Interviewer: One arginine on a helix of the target does two jobs, lying against a binder phenylalanine while forming a salt bridge with the aspartate next to it. The target is the site-specific recombinase XerD from Alphaproteobacteria, possibly just one domain of it, and the binder is a nanobody.

Target: MATLPIDRPVSPLRQRMIDDMTMRAMRSRTQHDYVRHVRAFAAFLRRSPDTATAEDVRRFQLHQREHGVGESVINGSVSALRFLFDVTLERPDLSRRPVLAHRPRSCLTY

Starting nanobody: DVQLQESGGGLVQAGGSLRLSCAASGSIIYFYNLGWWRQAPGKEREFVARIRRGGSTVLADSVKGRFTISIDSAENTLALQMNRLKPEDTAVYYCFAGTFDGYWGQGTQVTVSS

Computed backbone of the complex, before any changes:
Amino acid sequence: MATLPIDRPVSPLRQRMIDDMTMRAMRSRTQHDYVRHVRAFAAFLRRSPDTATAEDVRRFQLHQREHGVGESVINGSVSALRFLFDVTLERPDLSRRPVLAHRPRSCLTY
Amino acid sequence: DVQLQESGGGLVQAGGSLRLSCAASGSIIYFYNLGWWRQAPGKEREFVARIRRGGSTVLADSVKGRFTISIDSAENTLALQMNRLKPEDTAVYYCFAGTFDGYWGQGTQVTVSS
Repeated sequence: MATLPIDRPVSPLRQRMIDDMTMRAMRSRTQHDYVRHVRAFAAFLRRSPDTATAEDVRRFQLHQREHGVGESVINGSVSALRFLFDVTLERPDLSRRPVLAHRPRSCLTY
Repeated sequence: DVQLQESGGGLVQAGGSLRLSCAASGSIIYFYNLGWWRQAPGKEREFVARIRRGGSTVLADSVKGRFTISIDSAENTLALQMNRLKPEDTAVYYCFAGTFDGYWGQGTQVTVSS
């Protein structure tokens, strides 16, 4: 059996985002969190995030809600996606599409 | 979970040609970049060629003028056309597909005899 390569290159898109965060002096923990959030988005898409549409972002956030993702995680993913779209992909058309979690004010029925 | 399946490897005489193909699960146009790497016995894995969405390509200096990388959207495949093959091109060739993560095929053996 041939030995498979152990070392894998990091995706150029992922490395580009990491470089962008490093140039802005973001803390290592924040960079790790942003990478994790974008990875979840890419897994949801099954496509590279640079191919995302506004509808894709909407569907991702609906998916998070439907699976009980907490507000702090949703808001973290908003921050990560806004950075990816605005800074790394230079897609300002998408950078405002992620919506922060909002609690209903007066809902008595669920 | 992206799956990549390579084909087209084999034994060829020096000066000959081979065409490698890589089929991906899902649409190949959805990857940020696609490419080929190779590893000869006892050597480190090395870059061969890549193509980005939009058609921009980069080839390693050792293969420029001899290899061509292309995408066939209709067949949903990545291809590497290898011409004027030399014994030093002997290696296992790996397909790579990039989203935010990277995915590798299992490799196909290319052997170039004198």

Numbering runs sequentially along each chain, with no antibody scheme. How do the two meet?

Designer: Structures and outcomes here are computed rather than measured, with binding judged from the predicted interfaces. That arginine is target R14, which forms a pocket with L13, M17, V35, V38, R39 and P49. The binder's CDR3 places F100 inside and pairs D101 with R14 and R39. CDR1 lies along target P12 and the R47–S48 loop, while CDR2 reaches target D50.

Interviewer: What happens with F31L in CDR1 and F100W in CDR3?

Designer: Predicted binding is weaker. F31 only grazes target S48, whereas F100 fills the pocket. The mutant has no reliable pose, so I can't tell which mutation is responsible.

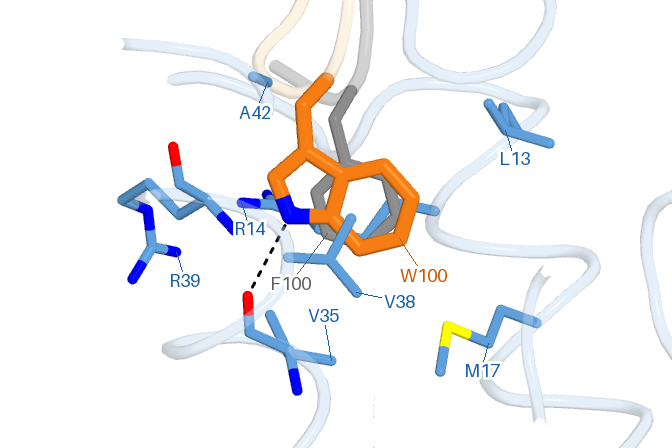
F100W near target R14, M17, V35 and R39, with the old side chain gray, the new one orange and target residues blue. The close-ups each come from a single predicted structure, whose polar contacts are dashed; the text follows the consensus of the predictions, so the two can differ.

Interviewer: And N33E, in CDR1?

Designer: It is predicted to bind more tightly and becomes the best design so far. Both side chains rest on target P12. Binder F96 shifts from target P9 to P12, and binder R53 packs against target D50. A negative charge may suit this arginine-rich site, though E33 makes no salt bridge.

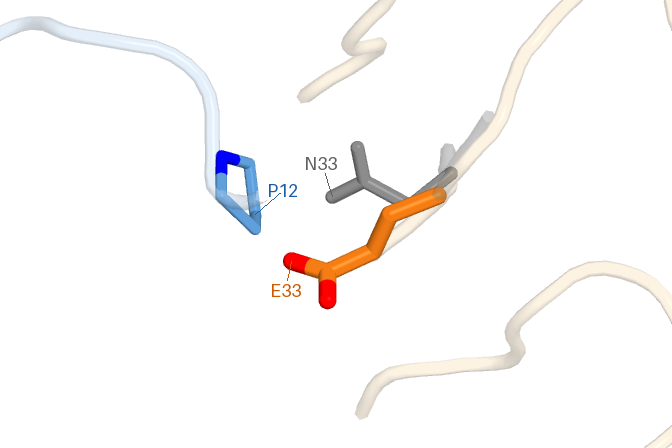
N33E beside target P12.

Interviewer: With E33 in place, what about Y30G in CDR1 plus G102N in CDR3?

Designer: Predicted binding hardly changes, so neither is kept. Glycine gives up the tyrosine's packing on target R47 but retains the backbone hydrogen bond to S48. N102 adds a hydrogen bond to the backbone of target P9 and leans on S11. Gains and losses may cancel.

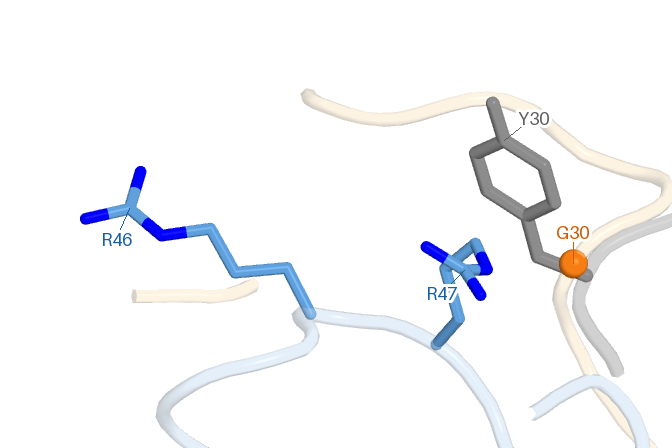
Y30G near target R46 and R47.

Interviewer: Y32D in CDR1 with T99H in CDR3?

Designer: The pair is predicted to be very damaging, and no dependable pose emerges. Y32 normally covers target P12, L13 and D50 and hydrogen-bonds to R16, while T99 fits against S11, R47 and S48. Aspartate might be repelled by D50, or histidine might be too bulky.

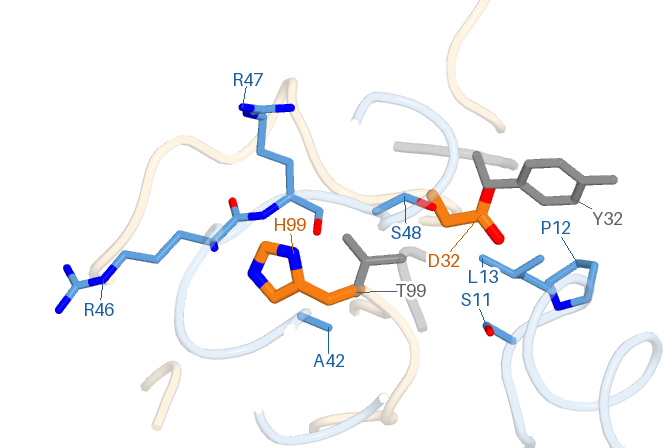
T99H and Y32D among target S11, P12, L13, R47 and S48.

Interviewer: How about Y30F together with G98P in CDR3?

Designer: That mutant comes out far behind in the prediction. Y30 loses only a hydroxyl, while proline restricts the backbone where G98 brushes target S11. Without a trustworthy pose, I can't blame either one.

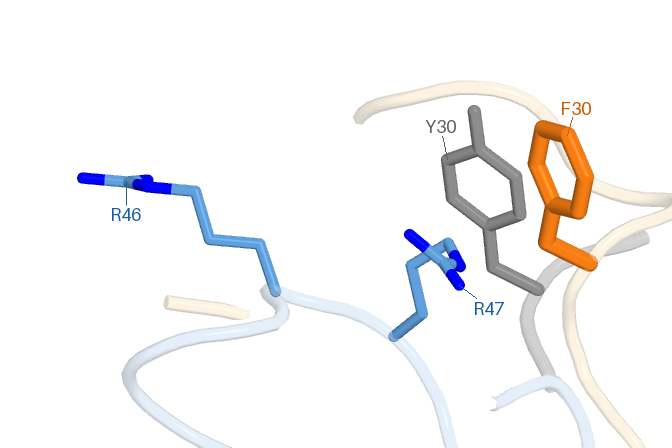
Y30F near target R46 and R47, with the mutant laid onto the earlier design's pose.

Interviewer: What does Y32F do by itself?

Designer: It is predicted to bind more weakly. The ring still meets target P12, but the hydrogen bond to R16 and the packing on L13 and D50 disappear. The hydroxyl probably helps seat the ring across this partly polar patch.

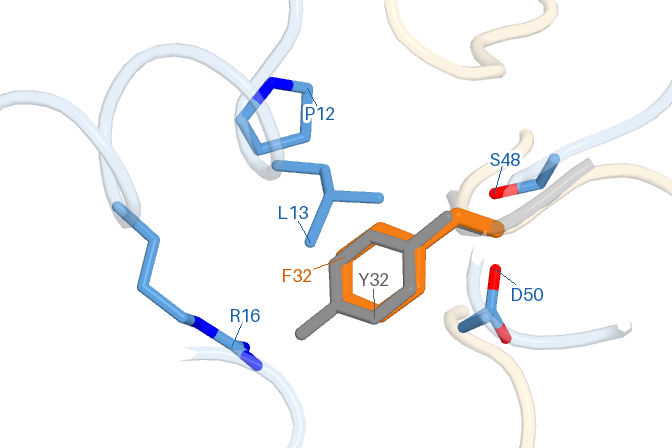
Y32F near target P12, L13, R16 and D50.

Interviewer: And Y30D?

Designer: It is predicted to be tolerated, with no gain, so Y30 stays. Aspartate preserves both the packing on target R47 and the backbone bond to S48, although binder Y32 loses its bond to R16. Position 30 apparently can do without a ring.

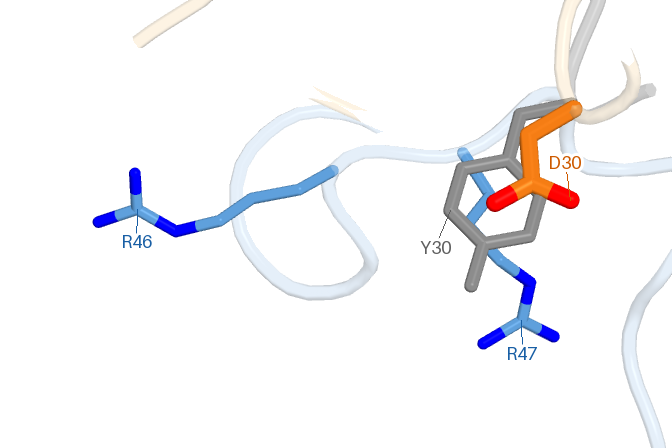
Y30D beside target R46 and R47.

Interviewer: Y30T, then?

Designer: Threonine comes out behind in the prediction. It keeps the same contacts with target R47 and S48, and binder framework residue R45 even picks up target P5. The contacts don't explain the decline.

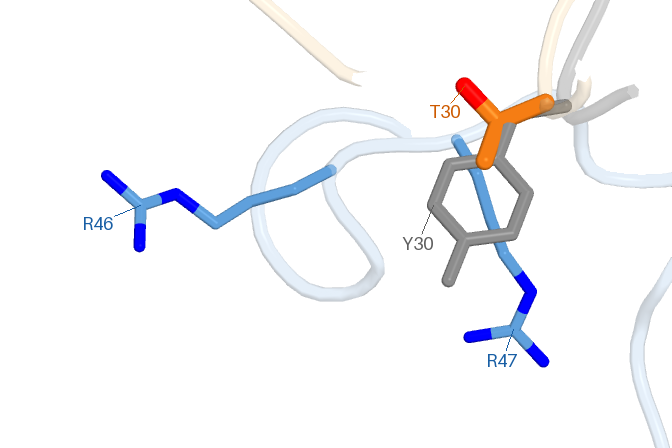
Y30T beside target R46 and R47.

Interviewer: What about G102A, back in CDR3?

Designer: Predicted binding is stronger, making this the best design so far. Glycine skims target S11, and alanine only lightly touches V10 and S11. With so little new contact, the benefit may come from a less flexible loop.

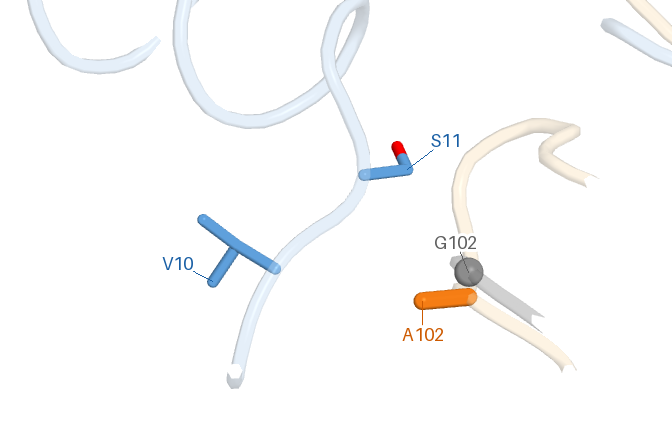
G102A next to target V10 and S11.

Interviewer: From that design, E33I and A102W?

Designer: Together they are predicted to destabilize the complex, so E33 and A102 remain. I33 still rests on target P12. W102 spreads over P5, V10, S11 and P12 and hydrogen-bonds to the backbones of P5 and V10, while binder F96 moves from P12 to P5. Losing the charge or displacing F96 might outweigh the added contact.

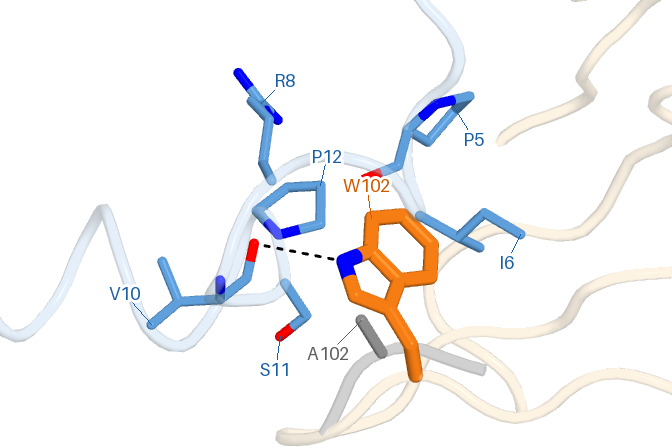
A102W among target P5, V10, S11 and P12.

Interviewer: What if Y30F is paired with F100W?

Designer: The prediction is about level, and neither is carried forward. F30 makes the same contacts as tyrosine. W100 fills the pocket, extends to target A42 and hydrogen-bonds to the backbone of V35, while its own backbone bond switches from R14 to S11. So the pocket can hold a larger ring, at least in this combination.

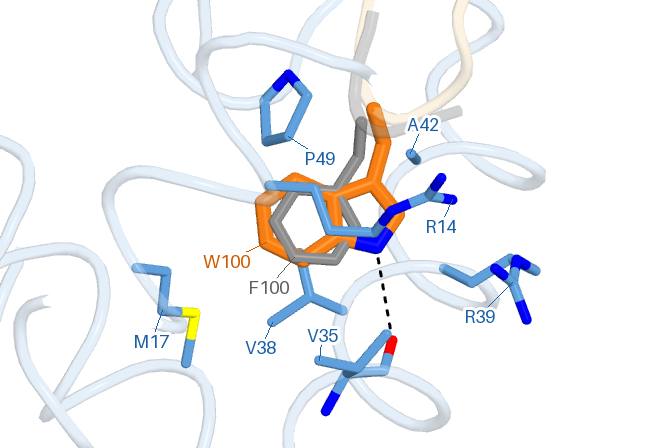
F100W among target R14, M17, V35, V38, R39, A42 and P49.

Interviewer: And F96Y, at the base of CDR3?

Designer: Predicted binding is weaker. Phenylalanine lies against target P12, whereas tyrosine finds no lasting contact. The added hydroxyl may fit poorly beside that nonpolar proline ring.

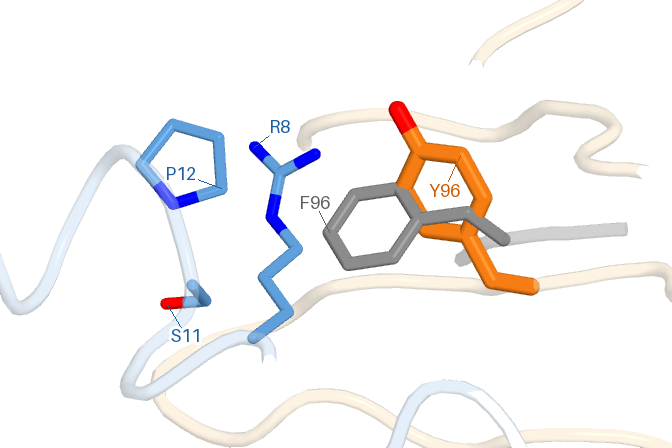
F96Y near target R8, S11 and P12.

Interviewer: What does F100L do?

Designer: It is predicted to destabilize the complex severely, leaving no reliable pose. Leucine is hydrophobic too, but it is smaller and lacks a flat face. Since phenylalanine and tryptophan can both span the pocket from target L13 to P49, I infer that it needs aromatic bulk.

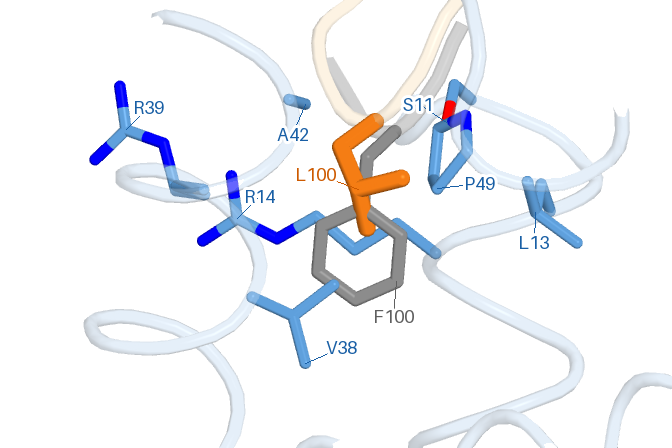
F100L near target L13, R14, V38, R39 and P49.

Interviewer: F31Y and Y32K, side by side in CDR1?

Designer: This mutant is predicted to bind far more weakly, and its placement is uncertain. F31 has only a glancing contact with target S48. Lysine removes Y32's ring from P12 and L13 and could bring positive charge near R16. That fits the Y32F result, though F31Y may contribute.

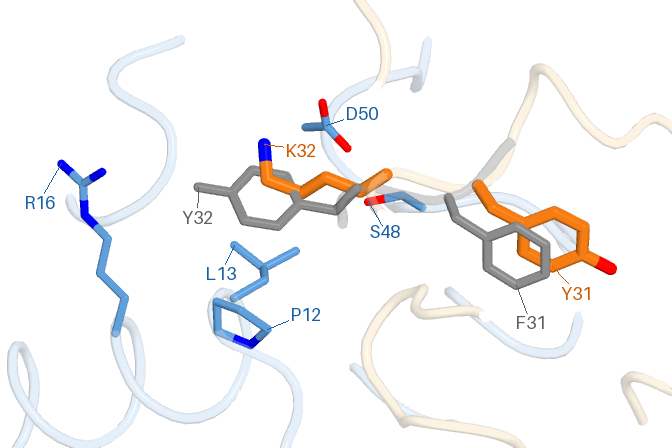
Y32K and F31Y near target P12, L13, R16, S48 and D50.

Interviewer: What about R53L in CDR2?

Designer: It is predicted to be highly damaging. Arginine forms a salt bridge with target D50 and lies against T51, whereas leucine just brushes T51. The lost charge pair is the likely cause.

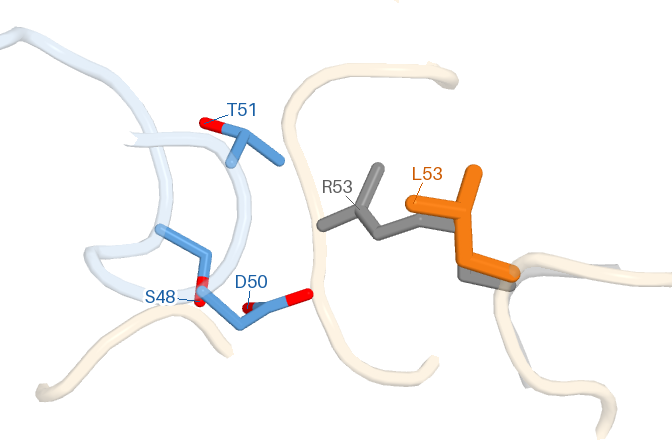
R53L near target S48, D50 and T51.

Interviewer: And I29H in CDR1 with G98P?

Designer: The pair is predicted to be advantageous and gives the best design so far. Neither residue at 29 has a steady target contact. P98 turns glycine's faint touch on target S11 into packing on S11 and P12, while binder E33 loses contact with P12. Proline may fit snugly and brace CDR3, but it fared badly alongside Y30F in an earlier background, so I can't credit it alone.

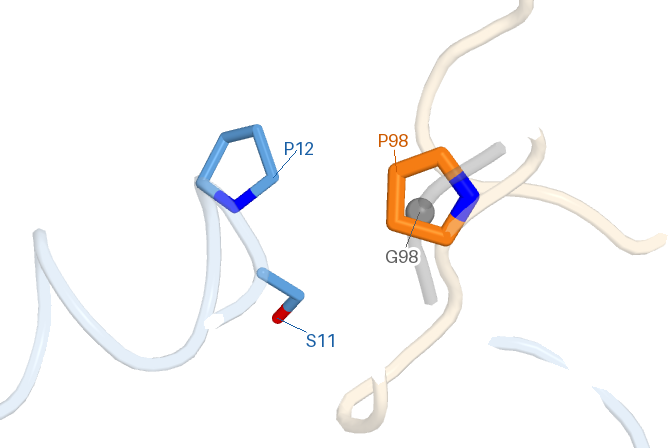
G98P against target S11 and P12.

Interviewer: How does Y30G fare alone on that design?

Designer: Predicted binding is much weaker, with no convincing pose. Glycine removes the side chain that lies on target R47 and may loosen the backbone that bonds to S48. Its earlier neutral result could have depended on G102N or on other differences between the designs.

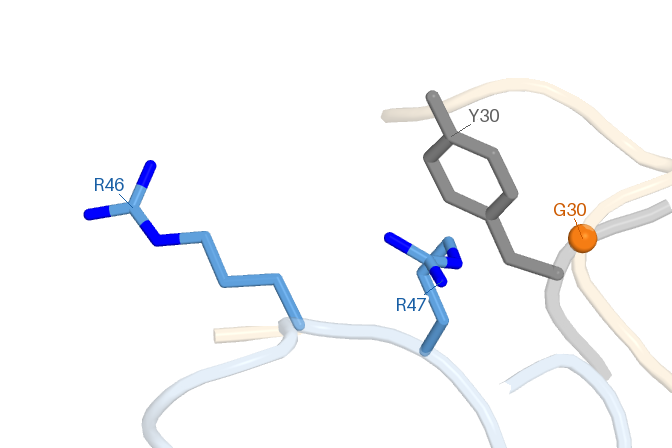
Y30G near target R46 and R47, with the mutant laid onto the earlier design's pose.

Interviewer: F96I and D101R, both in CDR3?

Designer: They fall far behind in the prediction, and the pose can't be trusted. F96I removes the ring lying on target P12. D101R replaces the salt-bridge partner of target R14 and R39 with another positive charge. Repulsion is plausible, but the two effects can't be separated.

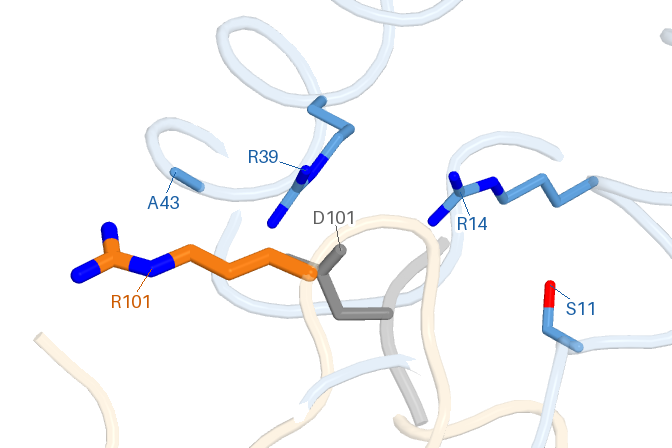
D101R near target R14 and R39.

Interviewer: What about L34P in CDR1 with V58K in CDR2?

Designer: That combination is predicted to stabilize the complex and becomes the best design so far. Neither position holds a steady target contact before or after. However, binder Y32 regains its hydrogen bond to target R16, and E33 returns to P12. The effect may be indirect, perhaps through the shape of CDR1.

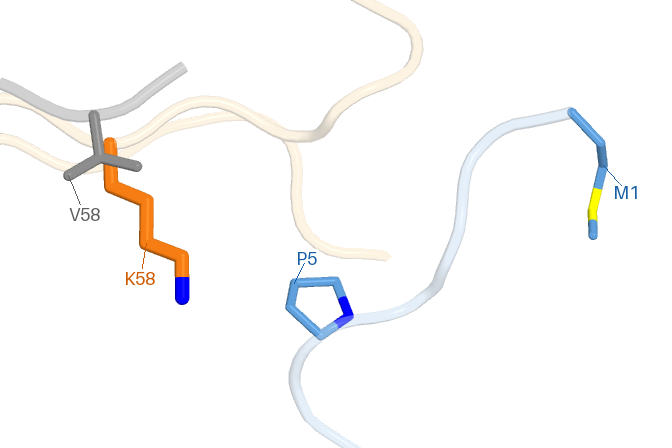
V58K with target M1 and P5.

Interviewer: Which design is best overall?

Designer: That one, carrying I29H, N33E, L34P, V58K, G98P and G102A. Its predicted binding is far stronger than the starting nanobody's, and its interface is modelled with confidence.

Final nanobody: DVQLQESGGGLVQAGGSLRLSCAASGSIHYFYEPGWWRQAPGKEREFVARIRRGGSTKLADSVKGRFTISIDSAENTLALQMNRLKPEDTAVYYCFAPTFDAYWGQGTQVTVSS

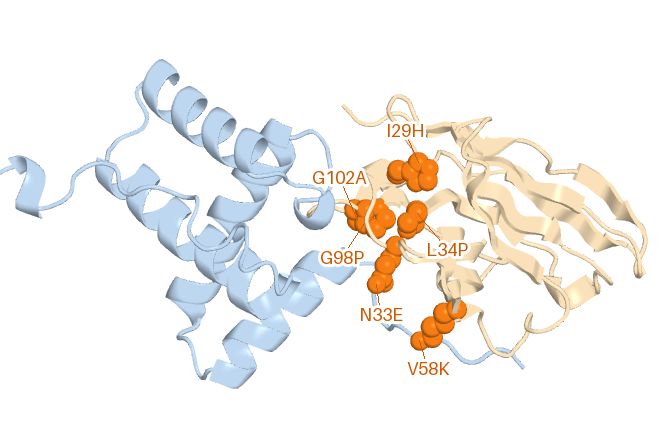
The whole final complex, with the target pale blue, the binder pale orange and side chains that differ from the start as orange spheres.

Interviewer: So what does this target want from a binder?

Designer: The predictions favor a large aromatic residue at binder position 100, in the pocket around target L13, R14, M17 and V38. They favor complementary charges nearby, with binder R53 facing target D50 and binder D101 facing R14 and R39, although position 101 is never changed alone. Around target P12, they prefer tyrosine at 32, whose hydroxyl can reach R16, and phenylalanine at 96. Binder Y30 and T99 hold the R47–S48 loop, and aspartate also serves at 30.

The modelled gains come at the edges of this core, from glutamate at 33, alanine at 102, proline at 98 with histidine at 29, and proline at 34 with lysine at 58. The predictions argue against leucine at 100 or 53, removing the hydroxyl at 32, adding one at 96, and threonine or an unaccompanied glycine at 30.